Side-chain substitutions in a nanobody against a CWF21 domain-containing protein

The target was a CWF21 domain-containing protein from Lichtheimia.

Target sequence, possibly a single domain of the protein: MPQQDKLNAQKIHQYLMELDSQAADTGRHRYTAKEVQYMQERLNEIEQLYKQDVLGEYTASKDDPEHQTQSQIANEIKSTRDTLKQMRNNAL

Starting nanobody, numbered sequentially along the chain: QVQLVESGGGLVQAGGSLRLSCAASGRTFLTRIMGWFRQAPGKEREFVAAIEWLRDSTYYADSVKGRFTISRDNAKNTVYLQMNSLKPEDTAVYYCAASKRKSLSGSPSDDDYWGQGTQVTVSS

Modelled complex:
């Protein structure tokens, strides 16, 4: 019997906060394009988990509070992606 | 870019318990998986347990299943190995490992980081 718990929006938010913190810390120091590439790969993995566990079974209406949570996570992913893209353009 | 420091080793009687800690510092979010290997005198280093950063999926060697539990505290960047029902056969140096790759293979790689090891001795 599978007992693997599905991730929820709160856990996805925690992963995004951790990645944002590391991106900010990296940006305060000298960094390489390869280091930014690793962070971009991590964001892709987080986004895949979000799609699989939060969106894949969830088809709430716009009136459902979970729909607002999904929109917040989608915005956070976009924000982090934009930050990493900018960092990559500025990387050594 | 990631430093690992183990603690919690020592001498314990068979049937006892120990809890190992591995504190990570540096660019710790780059690691996808952390875990433990052990090496007894005259033996090859062997996998013990691992935990993934995402989903917190756990993996155990058959020899420790049901006795050891791996867990992680992301706020402290620390992985724990709770070792219960210890046997003399568990005597070894325990090494913390972390990898940028999706698995811990034990093979040398620039994507892998290792701690210095902590001795666990289980007396009869």

All structures and outcomes described here were computed predictions, and none was tested by experiment.

After the substitution of L to K at position 54, in CDR2, the binder showed a loss in predicted affinity relative to the starting design, which served as the reference. The leucine had rested against target Y15, E45 and L49. The variant could not be placed reliably on the target, but a charged group probably suited the nonpolar surfaces of Y15 and L49 poorly, even with a glutamate nearby. The leucine was kept.

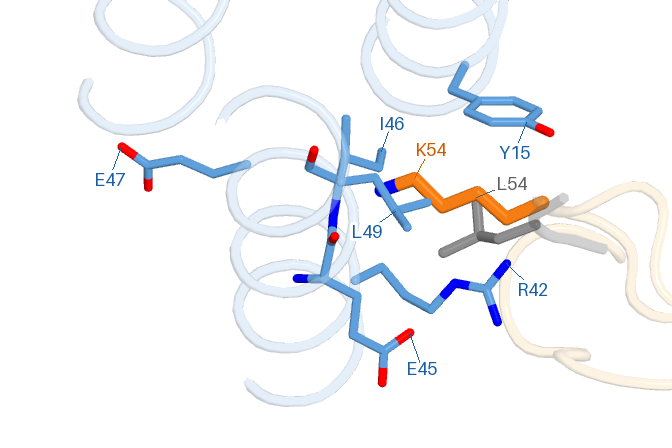
L to K at binder position 54 near target Y15, E45 and L49, with the old side chain gray, the new one orange and target residues blue. Dashes in these pictures mark polar contacts in a single prediction; some don't hold up in repeat predictions, and the text doesn't count them.

Combining T to I at position 31 with K to Q at position 100 impaired predicted binding, and the pair was set aside. Binder T31 had made a backbone hydrogen bond to target R42, while binder K100 had lain against target Y38. With no dependable structure for the variant, the loss could not be assigned to either change.

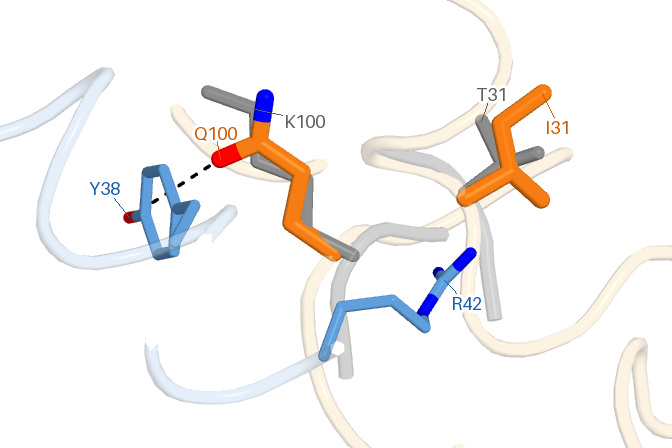
T to I at position 31 and K to Q at position 100, with target Y38 and R42.

Once K to V at position 102 was in place, the binder was predicted to hold the target more loosely than the reference did. This CDR3 lysine had only grazed target E45, so its contacts did little to explain the loss. The reference stayed as it was.

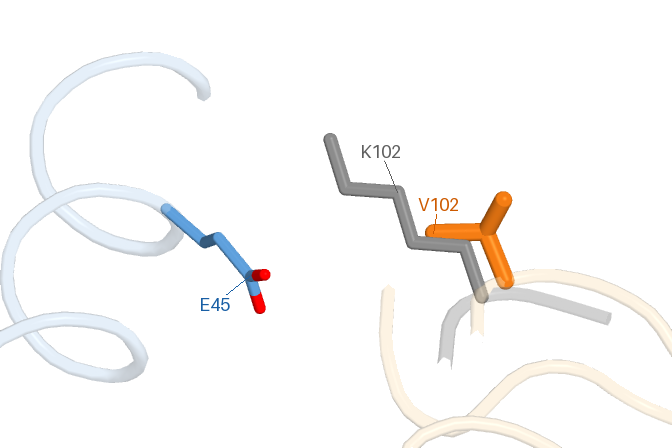
K to V at position 102, beside target E45.

The binder was next altered by W to G at position 53, and its modelled grip loosened. The tryptophan had packed against target Y15, E18, R42 and I46 and formed a hydrogen bond to E18. Glycine has no side chain to cover that surface and also makes a loop more flexible, either of which could have contributed. The tryptophan was retained.

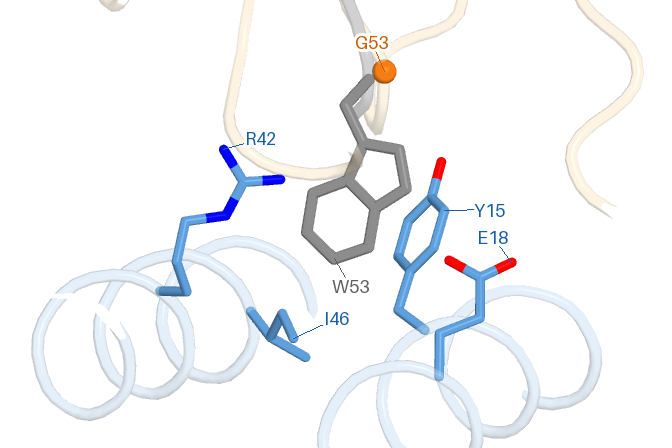
W to G at position 53, among target Y15, E18, R42 and I46.

The effect of F to T at position 29, in CDR1, was to weaken predicted binding, so it was not carried forward. In the reference, the phenyl ring lay against target Q22 and M39. Methionine is a good partner for an aromatic ring, and the smaller, more polar threonine presumably could not replace that contact.

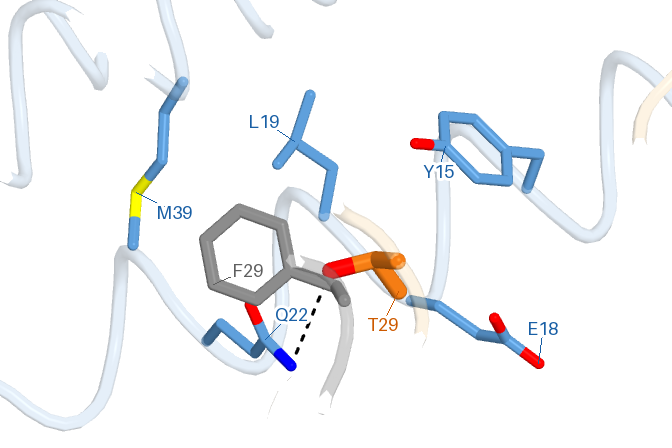
F to T at position 29, with target L19, Q22 and M39.

After F to P at position 29 and R to Q at position 55, computed affinity fell below that of the reference, and both were dropped. Binder R55 had formed a salt bridge with target D53 and a backbone hydrogen bond to Y15, and had packed against Q4, L7 and L49. Neutral glutamine cannot form that ion pair, but the ring at position 29 was removed too, leaving the cause uncertain.

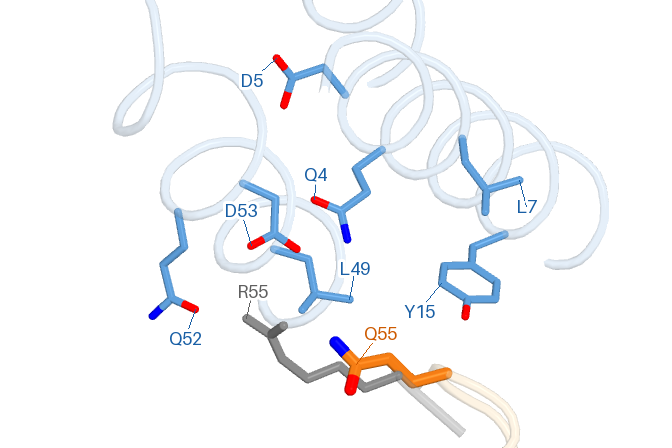
R to Q at position 55, with target Q4, L7, Y15, L49 and D53.

Pairing F to L at position 29 with D to W at position 56 impaired modelled binding and left the reference unchanged. Binder D56 had formed a salt bridge with target K11, which a bulky, uncharged indole cannot do. The variant had no well-defined placement, and the pair did not reveal whether that bridge mattered.

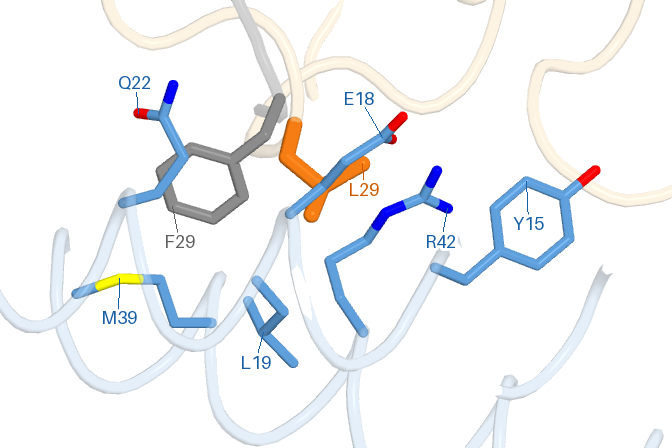
F to L at position 29, with target Q22, M39 and R42.

With F to S at position 29, the binder was expected to bind more loosely, and the phenylalanine stayed. Serine is small and polar, and it probably left the surface of target Q22 and M39 uncovered, much as threonine may have done.

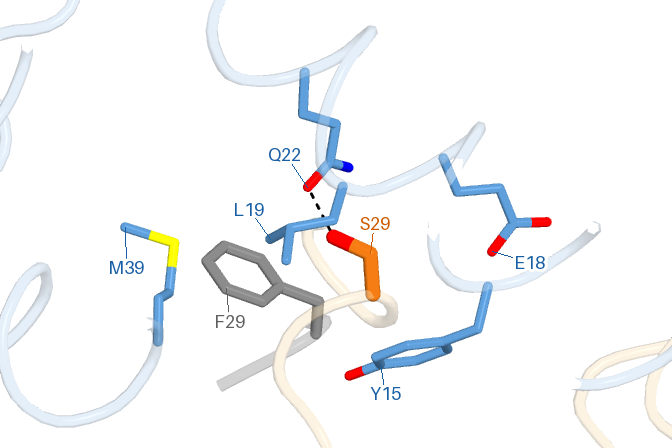
F to S at position 29, near target L19, Q22 and M39.

The binder was then altered by F to L at position 29 alone. Its predicted grip slackened, and the reference stood. Since leucine is also nonpolar, hydrophobicity alone seemed insufficient beside target Q22 and M39. In this binding arrangement, the size or flat shape of the ring apparently counted.

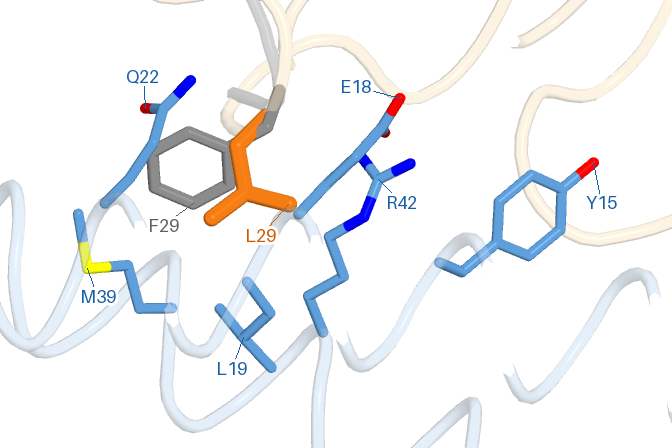
F to L at position 29, among target Y15, E18, L19, Q22 and M39.

What F to L at position 29 and W to P at position 53 did together was weaken predicted binding. Both aromatic side chains that had rested on the target helices were gone. Proline also restricts the backbone and cannot donate a hydrogen bond to target E18, although its own share of the loss was unknown. Neither change was kept.

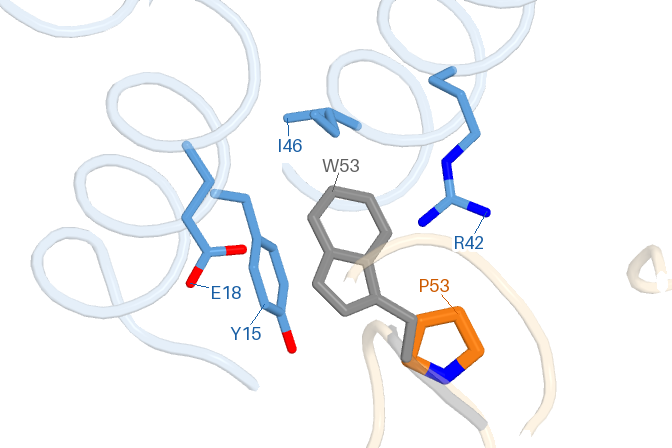
W to P at position 53, with target Y15, E18, R42 and I46.

After L to I at position 30 and W to L at position 53, the binder showed lower predicted affinity than the reference, and the variant was discarded. Binder L30 had leaned on target Y38, and isoleucine changed the branching there. Leucine at position 53 lacked the breadth and hydrogen-bond donor of the indole. That fitted the other losses at this position, though it was not tested separately.

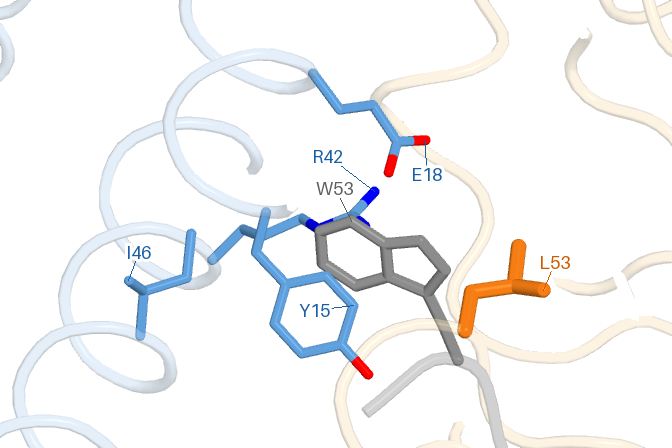
W to L at position 53, with target Y15, E18, R42 and I46.

The neighbouring substitutions D to N at position 56 and S to R at position 57 impaired computed binding and were not retained. The first removed the charge that had paired with target K11. The second put a positive charge where serine had only brushed target Q4. A more positive loop may have been unwelcome near that lysine, but no reliable structure was available to show it.

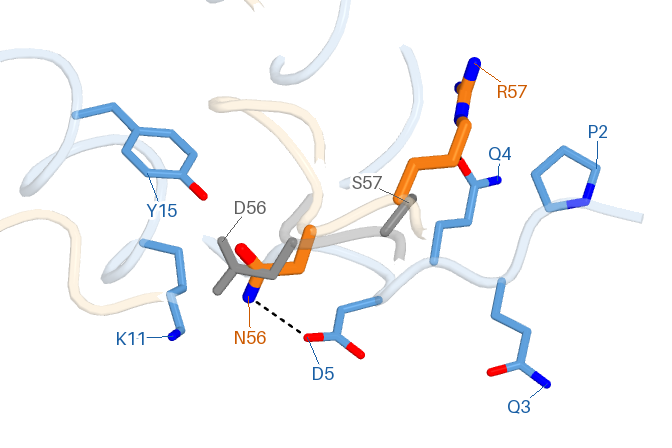
D to N at position 56 and S to R at position 57, near target Q4, K11 and Y15.

Once R to L at position 32 was introduced, the binder was predicted to bind less tightly, and the starting design remained the reference. Binder R32 had formed salt bridges with target E41 and E45 while lying against the like-charged target R42. Leucine removed both the attraction and the repulsion, apparently without supplying enough in return.

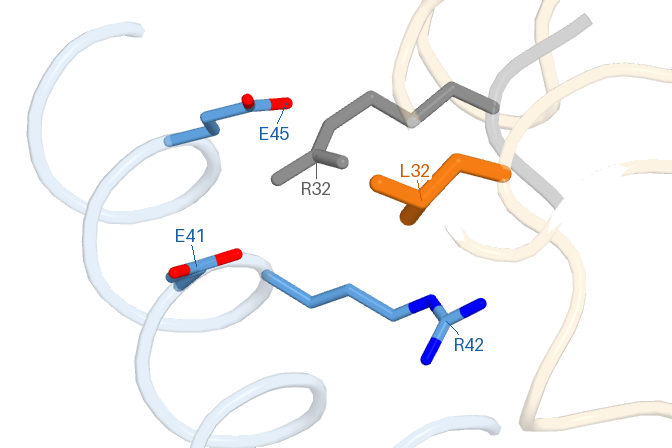
R to L at position 32, with target E41, R42 and E45.

The binder was altered by T to I at position 31 together with R to Y at position 32. Its predicted grip tightened greatly, and this variant became the reference. The binder shifted on the target. Where T31 had offered only a backbone hydrogen bond to target R42, I31 packed among target L19, Q22, Y38, M39 and R42, with backbone hydrogen bonds to Y38 and R42. Binder Y32 lay against target Y38, giving up the arginine's salt bridges along with its close approach to a positive charge. Elsewhere, binder T28 gained backbone hydrogen bonds to target Q22 and D25, and binder L30 met target E18.

A branched hydrocarbon seated between the target helices and an aromatic ring beside a tyrosine plausibly made a better fit. Neither substitution could take the credit alone, however. Isoleucine at position 31 had earlier been part of a losing pair, and tyrosine at position 32 was never tried by itself.

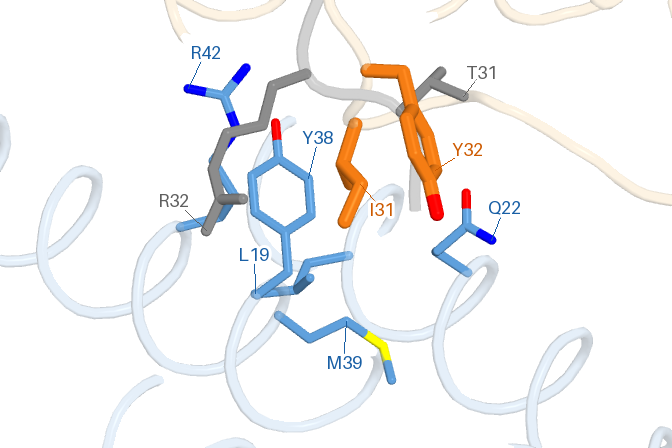
T to I at position 31 and R to Y at position 32, with target L19, Q22, Y38, M39 and R42.

The effect of R to N at position 27 was to weaken predicted binding sharply against the new reference, so the arginine was kept. It had paired with target E35 and packed against target H29, whereas the asparagine scarcely reached target Q22. The binder shifted again, and its T28 lost the hydrogen bonds to target Q22 and D25. New contacts from binder F29 to target E18, L19 and R42 did not compensate. The long, positive side chain may have helped hold CDR1 in position.

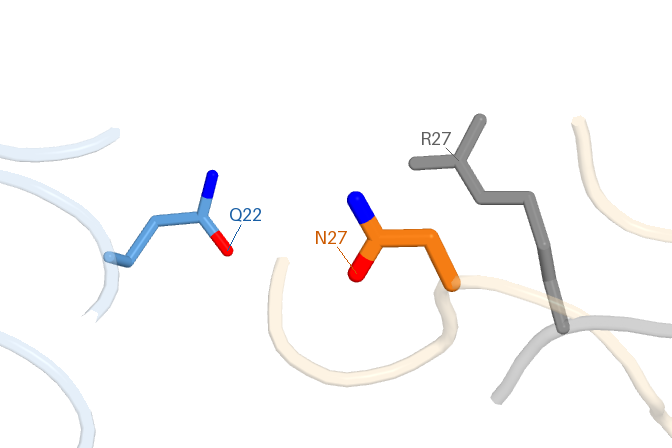
R to N at position 27, beside target Q22.

After R to Y at position 27 and F to Q at position 29, the binder showed a large loss in predicted affinity, and the reference stood. The variant could not be positioned with confidence. Tyrosine cannot replace the salt bridge to target E35, and binder F29 by now made only glancing contact with target Q22. This suggested position 27 as the likelier cause, without isolating it.

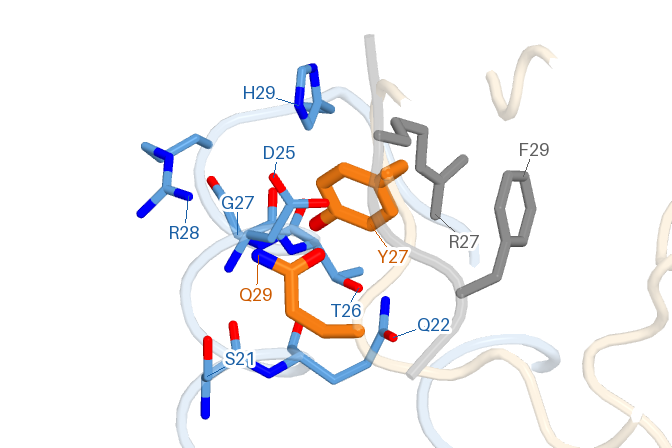
R to Y at position 27 and F to Q at position 29, near target Q22, D25 and H29.

The substitution of L to I at position 54 improved predicted binding, and the variant became the reference. Leucine had touched target Y15, E45 and L49, while isoleucine packed against Y15 alone, and binder E52 came close to the like-charged target E45. These contacts did not explain the gain. Taken with the lysine variant, the result suggested that a nonpolar side chain suited this site and that its shape mattered.

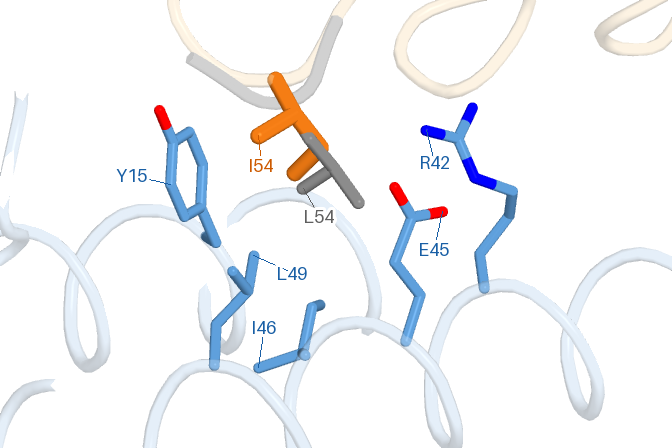
L to I at position 54, with target Y15, E45 and L49.

With S to T at position 57 and K to Q at position 100 in place, the binder was predicted to bind far more loosely than the reference, and neither was adopted. Binder S57 had made no persistent contact, while binder K100 had rested on target Y38. Lysine can lay its chain and positive charge against an aromatic ring, and both variants with glutamine here fared worse. Each carried a second change and lacked a reliable structure, so that explanation remained tentative.

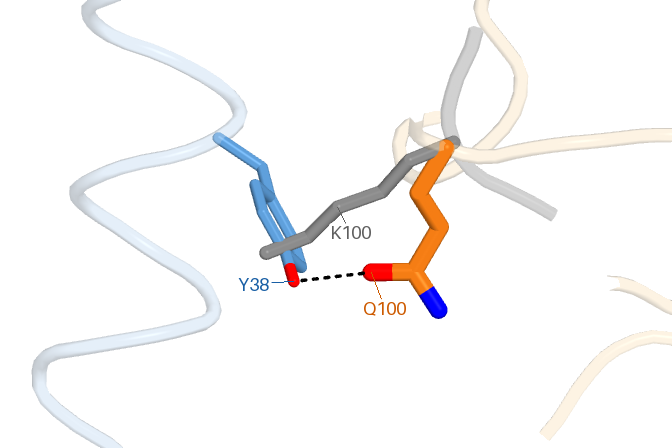
K to Q at position 100, beside target Y38.

The best design overall carried T to I at position 31, R to Y at position 32 and L to I at position 54. Its predicted binding was far better than that of the starting nanobody, and its interface was modelled with moderate confidence.

Final sequence: QVQLVESGGGLVQAGGSLRLSCAASGRTFLIYIMGWFRQAPGKEREFVAAIEWIRDSTYYADSVKGRFTISRDNAKNTVYLQMNSLKPEDTAVYYCAASKRKSLSGSPSDDDYWGQGTQVTVSS

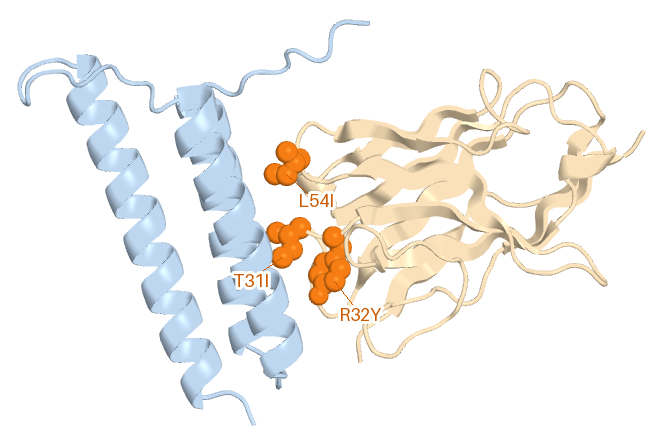
The whole final complex, with the target pale blue, the binder pale orange and the side chains that differ from the start as orange spheres.

Against this target, the predictions favored nonpolar and aromatic side chains on the helices, flanked by salt bridges. In CDR1, they favored isoleucine at position 31, among target L19, Q22, Y38 and M39, together with tyrosine at position 32 against target Y38. Arginine at position 27 paired with target E35, and threonine at position 28 hydrogen-bonded to target Q22 and D25. In CDR2, they favored a broad tryptophan at position 53 across target Y15, E18, R42 and I46, with isoleucine beside it at position 54. Binder R55, paired with target D53, and binder K100, against target Y38, also appeared worth keeping, although neither was changed alone.

The predictions disfavored removing the arginine at position 27, shrinking the tryptophan at position 53 and placing lysine at position 54. In the starting arrangement, they also disfavored leucine at position 32, valine at position 102 and every replacement tried for binder F29, though that ring lost most of its contact with the target once the binder shifted.